Student: The target is a bacterial helix-turn-helix transcriptional regulator, with this sequence: MKHQNSVKKIREERLMSKMELARLAGVSAATIDRIERGELCRMETKRKIIFALGYTLADKDKVFLD

The binder is an antibody Fv, numbered sequentially along each chain, and it starts as: VH: QVQLVQSGAEVKKPGASVKVSCKASGYTFLLGQDTWVRQAPGQGLEWMGWIVSNNSNTNYAQRLQGRVTMTTDTSTSTAYMELRSLRSDDTAVYYCARKEVRPPGSGLEYRFPWGQGTLVTVSS VL: DIQMTQSPSSLSASVGDRVTITCRASQSVGYELNWYQQKPGKAPKLLISAAGRRASGVPSRFSGSGSGTDFTLTISSLQPDDFATYYCQQLYYNDSTFGQGTKLEIK

The two are predicted to dock like this:
């Protein structure tokens, strides 16, 4: 099952590699890849990615659409 | 607007150490990644390593392992690179490049500045 | 230990020419490949990220393509400001290695 998110779109707009986002978020690059492909992730992982992209939790729905 | 300003040129003898600083001078508080790159005279770019400011995680080029240390001071938005046991082939311009986490809509979220470079000359 | 090999090492071209520079990775790097422009005495400037995404303010005559191991930077019609050295960099692995550079000179 694939879930909609804007992680890849936002990351590429910011000219980041998957590895660079992974470092900033404190997750693996494989985790970033799976999420960009639509796999679910825990709320804690969502928070890490939201902050690493420069968003706040108030903007969660701008990053994770499902 | 963020600018990266590096410390001034240095002349060192073999066996000494050098510590180059790289400071943001614009409005910012920093969560980000700093990458250090050097360029020997007439040569290409050589990746040295990176550091993530929020947790100080690092990764260094294998040929520099044991001789390089990268650190950050987030309170001053400054990154440091120290290279020890200097040799003449360490003569190069040292650059920092920074990817900072920035709010959406700031106009700065896609800016990835490089510092101006720091010449380090190692000679006897 | 990823080797990034650029071709050619140097070339001469005239204003208005179409120029193609290639970068080959020793192992797949997916799309995680940047291109930089560097002029003498200056820090490198990011041109292209993710193999084909132009950075803000980069003229449309610069384009990038490729994935996996083979990548190309194309300048469709050279301008005087384009004579510089160009570098590729892979960002797929922790070691973010550069190619050796391609010097583009005025003929």
């Amino acid at each position: 099952m694939k879930h909609q998110n804007s992680v890849k779109k936002i990351r590429e707009e910011r000219l980041m590699s998957k590895m660079e986002l992974a470092r900033l978020a404190g997750v693996s690059a494989a985790t970033i890849d799976r999420i960009e492909r639509g796999e679910l992730c825990r709320m804690e992982t969502k928070r890490k990615i939201i902050f690493a992209l420069g968003y706040t939790l108030a903007d969660k729905d701008k990053v994770f659409l499902d | 607007q963020v600018q990266l300003v590096q410390s001034g040129a240095e002349v060192k003898k073999p066996g000494a150490s050098v510590k180059v600083s790289c400071k943001a001078s614009g409005y910012t508080f920093l969560l980000g990644q700093d990458t250090w790159v050097r360029q020997a005279p007439g040569q290409g770019l050589e990746w040295m390593g990176w550091i993530v400011s929020n947790n100080s995680n690092t990764n260094y080029a294998q040929r520099l392992q044991g001789r390089v240390t990268m650190t950050t001071d987030t309170s001053t938005s400054t990154a440091y690179m120290e290279l020890r046991s200097l040799r003449s082939d360490d003569t190069a311009v040292y650059y920092c490049a920074r990817k900072e986490v920035r709010p959406p809509g700031s106009g700065l979220e896609y800016r990835f500045p490089w510092g101006q470079g720091t010449l380090v000359t190692v000679s006897s | 230990d990823i080797q990034m090999t650029q071709s050619p090492s140097s070339l001469s071209a005239s204003v208005g020419d179409r120029v193609t520079i290639t970068c080959r990775a020793s192992q797949s790097v997916g799309y995680e490949l940047n291109w930089y422009q560097q002029k003498p005495g200056k820090a490198p400037k990011l041109l292209i990220s993710a193999a084909g995404r132009r950075a803000s303010g980069v003229p449309s005559r610069f384009s990038g393509s490729g994935s996996g191991t083979d990548f190309t930077l194309t300048i469709s019609s050279l301008q005087p400001d384009d004579f510089a050295t160009y570098y590729c960099q892979q960002l797929y692995y922790n070691d973010s290695t550069f190619g050796q550079g391609t010097k583009l000179e005025i003929k």

Where does it sit on the target?

Tutor: Across helices and adjoining loops, where charged residues such as Glu12, Arg14, Glu20 and Arg23 mix with the nonpolar Leu15, Met19 and Leu24. All structures and binding changes here are computational predictions, not laboratory measurements.

Student: What does the first trial, VH Q33E + F112Y, do?

Tutor: It is predicted to improve binding, and the variant becomes the parent sequence. In CDR-H1, Gln33's hydrogen bond to target Arg23 becomes a salt bridge, which may outweigh repulsion from nearby target Glu20. In CDR-H3, Tyr112 still rests against target Arg14 and now hydrogen-bonds to its backbone, but gives up contact with Leu15. VL Leu91 also gains a backbone hydrogen bond to target Ser17. Either substitution could be responsible.

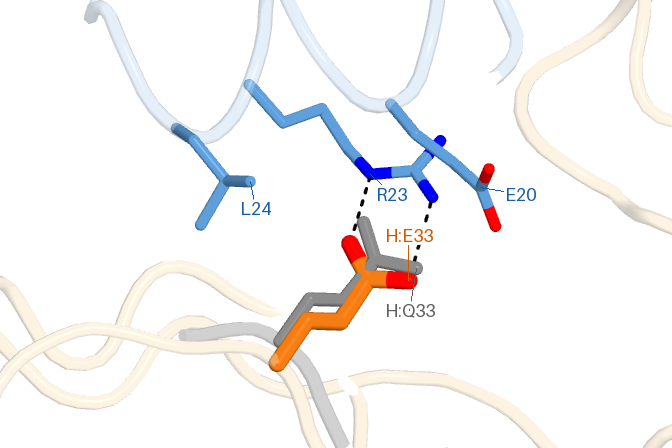
VH Q33E beside target Glu20, Arg23 and Leu24, with the old side chain gray, the new one orange and the target's residues blue. Throughout, dashed lines are the polar contacts of just the one model drawn; the text counts only contacts that most of the models share.

Student: What about VL Y31Q + L91S?

Tutor: Predicted binding is about the same, so the parent sequence stays. Position 31 in CDR-L1 has no lasting target contact with either side chain. In CDR-L3, Ser91 loses leucine's contact with target Glu20 but keeps the hydrogen bond to Ser17, which uses the binder's backbone.

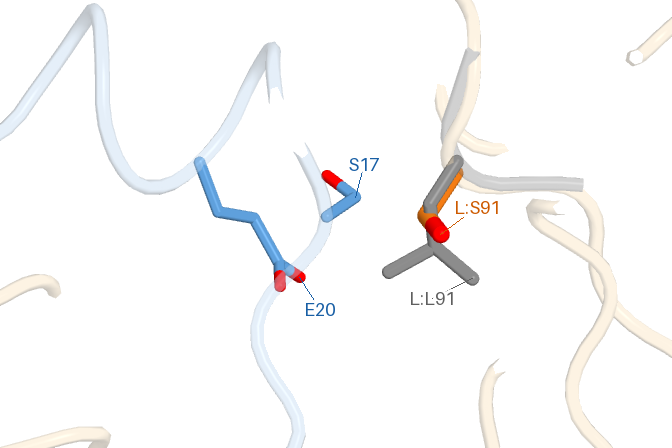
VL L91S with target Ser17 and Glu20.

Student: And VL Y92D + N94G?

Tutor: This pair is predicted to impair binding severely, and is dropped. In the parent's CDR-L3, Asn94 lies against target Met19 and Tyr92 grazes it. The variant cannot be placed reliably on the target, so its contacts are unknown. Glycine removes a side chain and might loosen the loop, but its effect cannot be separated from the aspartate's.

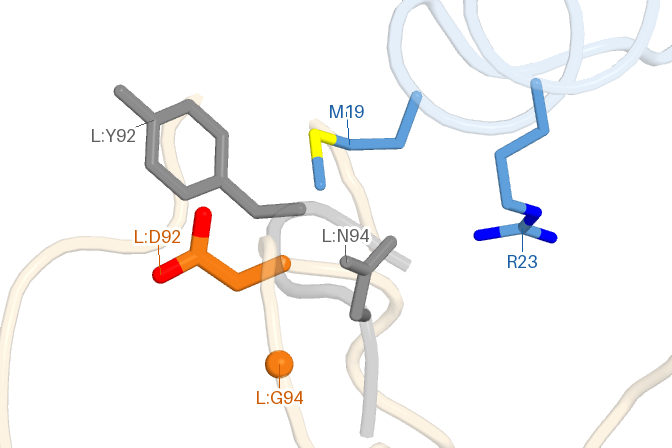
VL Y92D + N94G with target Met19 and Arg23.

Student: How does VH E33R + VL R53K fare?

Tutor: It is predicted to weaken binding greatly, and the parent sequence stands. No trustworthy arrangement emerges, but arginine at VH 33 would confront target Arg23 with a like charge where there was a salt bridge. In CDR-L2, Arg53 touches target Glu12 and Leu15 and hydrogen-bonds to the Glu12 backbone, which lysine might not reproduce.

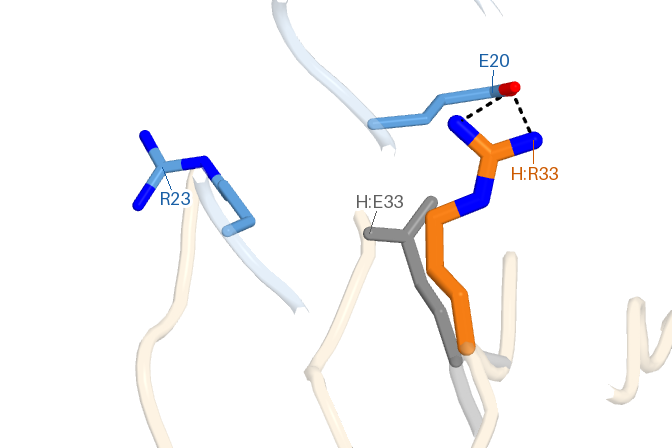
VH E33R with target Glu20 and Arg23.

Student: What happens with VH E33I + VL Y92W?

Tutor: These substitutions are predicted to impair binding and are not kept. VH Ile33 nestles against target Glu20, Arg23 and Leu24, but cannot form the salt bridge. VL Trp92 only brushes target Met19, as tyrosine does, and VL Leu91 loses its hydrogen bond to target Ser17. Nonpolar contact seems a poor exchange for the charge pair, though the tryptophan may contribute.

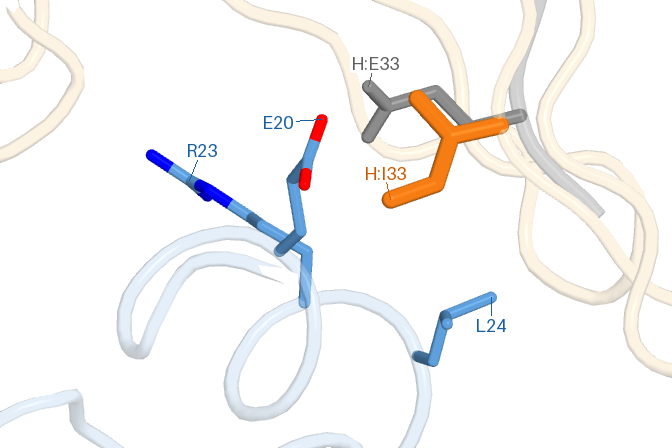
VH E33I with target Glu20, Arg23 and Leu24.

Student: And VH N54K + VL Y92E?

Tutor: The pair is predicted to strengthen binding, and both join the parent sequence. The contacts do not explain why. VH 54, in CDR-H2, has no persistent target contact before or after, VL 92 still just skims target Met19, and the hydrogen bond from VL Leu91 to target Ser17 disappears.

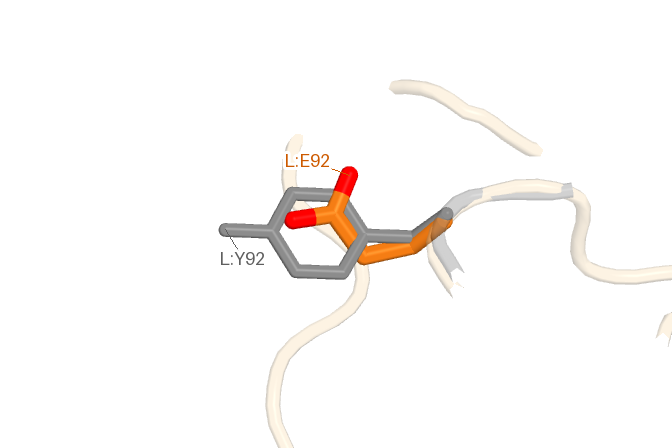
VL Y92E, with no target residue near enough to be drawn.

Student: What comes of VH L31F + VL Y93P?

Tutor: It is predicted to weaken binding sharply, so neither is retained. In the parent, Leu31 of CDR-H1 sits against target Leu24, while Tyr93 of CDR-L3 has marginal contact with target Met19. The variant's placement is too uncertain to read. Phenylalanine could crowd the leucine pairing, or proline could distort CDR-L3.

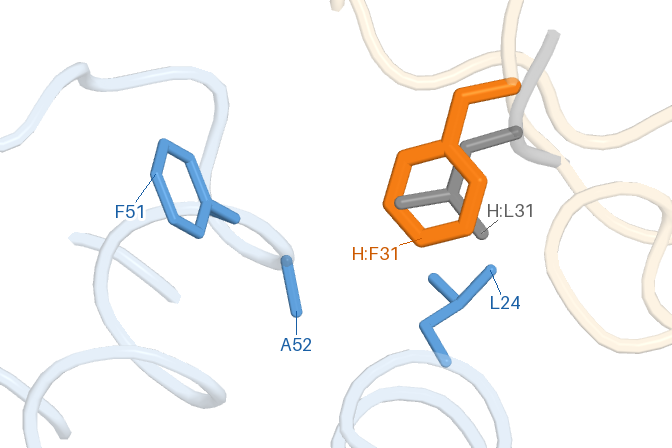
VH L31F with target Leu24, Phe51 and Ala52.

Student: How about VH R102A + P103I, in CDR-H3?

Tutor: That is predicted to impair binding, and is set aside. Arg102's backbone hydrogen bond to target Arg14 gives way to faint alanine contacts with target Arg14, Leu53 and Gly54. Pro103 brushes target Arg14 and Gly54, but isoleucine brushes only Gly54. Although VH Pro104 gains contact with that glycine, VH Leu31 and Val101 leave target Leu24, and VH Tyr112 loses its hydrogen bond. Such scattered changes suggest that the loop shifts.

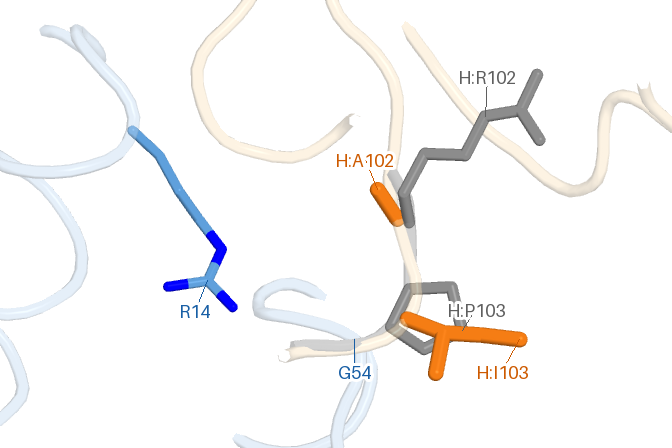
VH R102A + P103I with target Arg14 and Gly54.

Student: What does VH E33D + P104F do?

Tutor: It is predicted to impair binding heavily, leaving the parent sequence in place. Without a dependable structure, the reasons are guesses. Aspartate keeps the charge at VH 33 but may be too short to pair well with target Arg23. Phenylalanine replaces a proline that rests on target Tyr55 and may help shape CDR-H3.

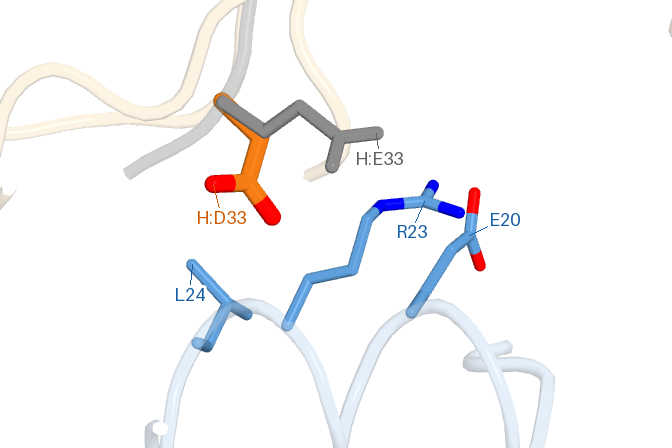
VH E33D laid onto the parent's pose, with target Glu20, Arg23 and Leu24.

Student: And the trial with VL G30D + A55L?

Tutor: It is predicted to improve binding, and both substitutions enter the parent sequence. In CDR-L1, where glycine has no stable contact, Asp30 forms a salt bridge with target Lys18. In CDR-L2, Leu55 settles against target Leu15, which alanine hardly reaches. VL Leu91 regains its bond to target Ser17, while VH Tyr112 leaves target Arg14 and VL Ser49 leaves target Leu15. The charge pair and the larger nonpolar surface are both plausible contributors.

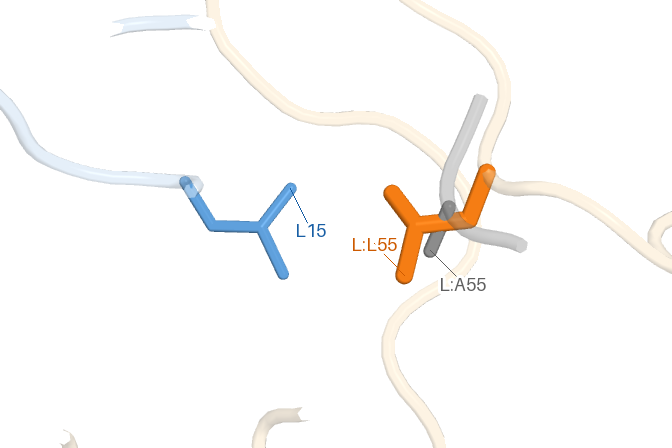
VL A55L with target Leu15.

Student: What about VH P103S + VL L55V?

Tutor: It is predicted to leave binding essentially unchanged, so the parent sequence is kept. VH Ser103 grazes target Arg14 and Gly54 just as proline does. VL Val55 still covers target Leu15, suggesting that a somewhat smaller aliphatic side chain can serve.

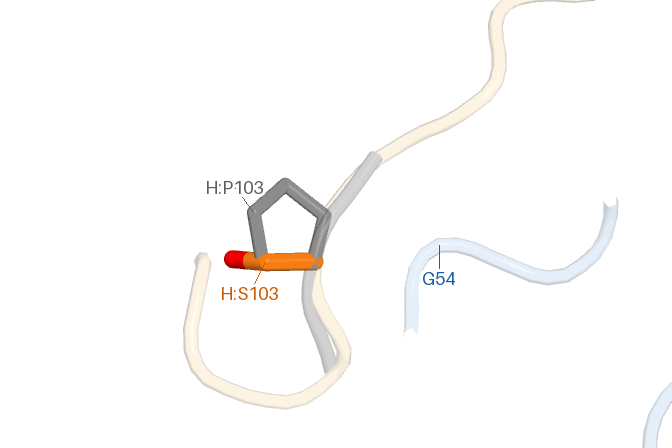
VH P103S with target Gly54.

Student: How does VL E32D + N94K turn out?

Tutor: The combination is predicted to weaken binding and is discarded. Glu32 in CDR-L1 forms a salt bridge with target Arg11, lies against Ser17 and hydrogen-bonds to the Lys18 backbone. Aspartate keeps only the Ser17 contact, probably for lack of reach. VL Lys94 loses asparagine's hydrogen bond to target Arg23 and most of its contact with Met19. VL Asp30 also ends up near target Asp33, a like charge.

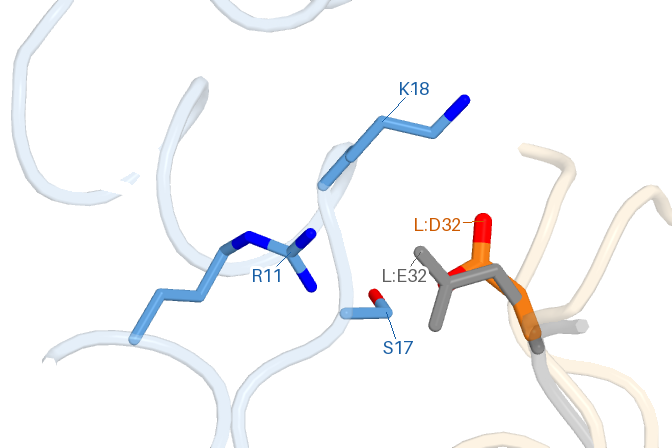
VL E32D with target Arg11, Ser17 and Lys18.

Student: And VL R53H + L91Y?

Tutor: This is predicted to weaken binding greatly, so the parent sequence remains. VL His53 touches target Leu15 instead of bonding to the Glu12 backbone. VL Tyr91 keeps the hydrogen bond to target Ser17 and also presses against that residue. Elsewhere, VL Asp30 and Glu32 lose their salt bridges, and VH Lys99 loses its bond to the target Leu15 backbone. New contacts, including VH Val52 with target Arg23 and Leu24, apparently cannot compensate.

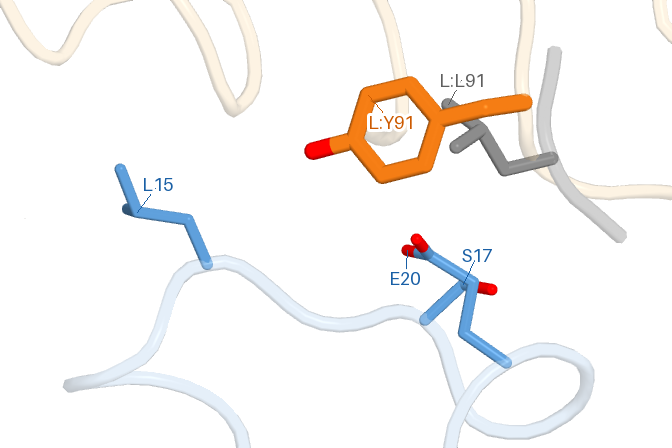
VL L91Y with target Leu15, Ser17 and Glu20.

Student: What is the effect of VH P103I + VL R53Y?

Tutor: It is predicted to impair binding, and is not carried forward. VL Tyr53 lies against target Glu12 and Leu15 but lacks arginine's hydrogen bond to the Glu12 backbone. VH Ile103 loses proline's light contacts, and neighboring Arg102 loses its backbone bond to target Arg14. The missing hydrogen bonds are a likely cost, though neither substitution is isolated.

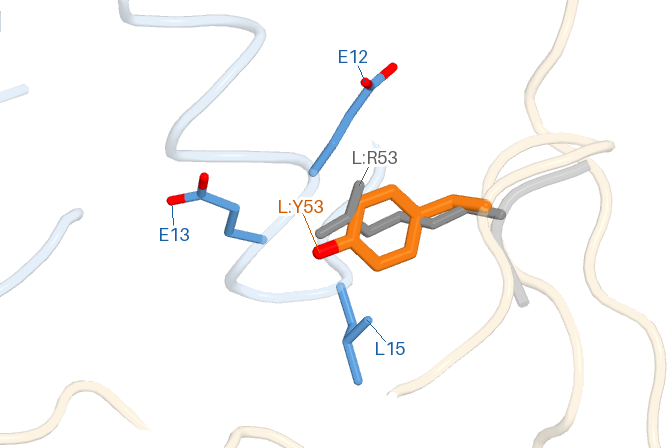
VL R53Y with target Glu12, Glu13 and Leu15.

Student: What about VH K54M + VL A50K?

Tutor: The pair is predicted to impair binding severely and is rejected. VH 54 only skims target Leu24 either way. In CDR-L2, Ala50 just reaches target Glu12, whereas lysine contacts Leu15, bonds to the Met16 backbone and brings its positive charge near target Arg11. VL Asp30 and Glu32 lose their holds on target Lys18, and VL Arg53 no longer rests against target Glu12. Repulsion and crowding from the new lysine seem the likelier cause.

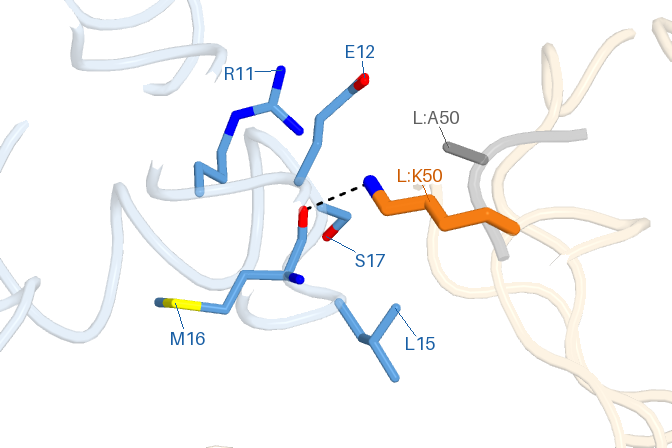
VL A50K with target Arg11, Glu12, Leu15, Met16 and Ser17.

Student: Which design is best overall?

Tutor: The one carrying VH Q33E + N54K + F112Y and VL G30D + A55L + Y92E, a set predicted to strengthen binding greatly over the start. Its sequence is: VH: QVQLVQSGAEVKKPGASVKVSCKASGYTFLLGEDTWVRQAPGQGLEWMGWIVSKNSNTNYAQRLQGRVTMTTDTSTSTAYMELRSLRSDDTAVYYCARKEVRPPGSGLEYRYPWGQGTLVTVSS VL: DIQMTQSPSSLSASVGDRVTITCRASQSVDYELNWYQQKPGKAPKLLISAAGRRLSGVPSRFSGSGSGTDFTLTISSLQPDDFATYYCQQLEYNDSTFGQGTKLEIK

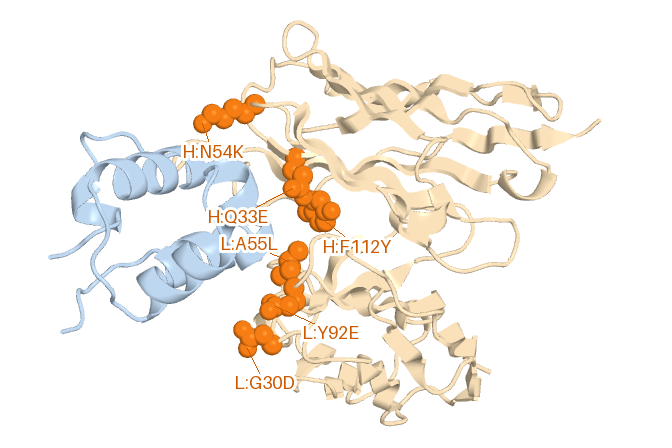
The final complex, with the target pale blue, the binder pale orange and side chains that differ from the start as orange spheres.

Student: So what does this target want from a binder?

Tutor: The predictions favor acidic side chains facing its basic ones: VH Glu33 at Arg23, VL Asp30 at Lys18 and VL Glu32 at Arg11. Conversely, VH Lys99 pairs with target Glu20. They also favor hydrogen bonds from VL Arg53 to the target Glu12 backbone, and from VL Asn94 to target Arg23.

For nonpolar contact, the predictions favor leucine or valine at VL 55 against target Leu15. The best design also keeps VH Leu31 and Val101 on target Leu24, VH Trp50 on target Arg23, and VH Pro104 on target Tyr55.

Because the substitutions come in pairs, individual warnings are inferences. Still, the predictions argue against shortening VH Glu33 or VL Glu32, removing the negative charge at VH 33, replacing VL Arg53, or putting lysine at VL 50 near target Arg11. They also discourage changes likely to reshape CDR-H3 or CDR-L3, and trading salt bridges for extra nonpolar contact.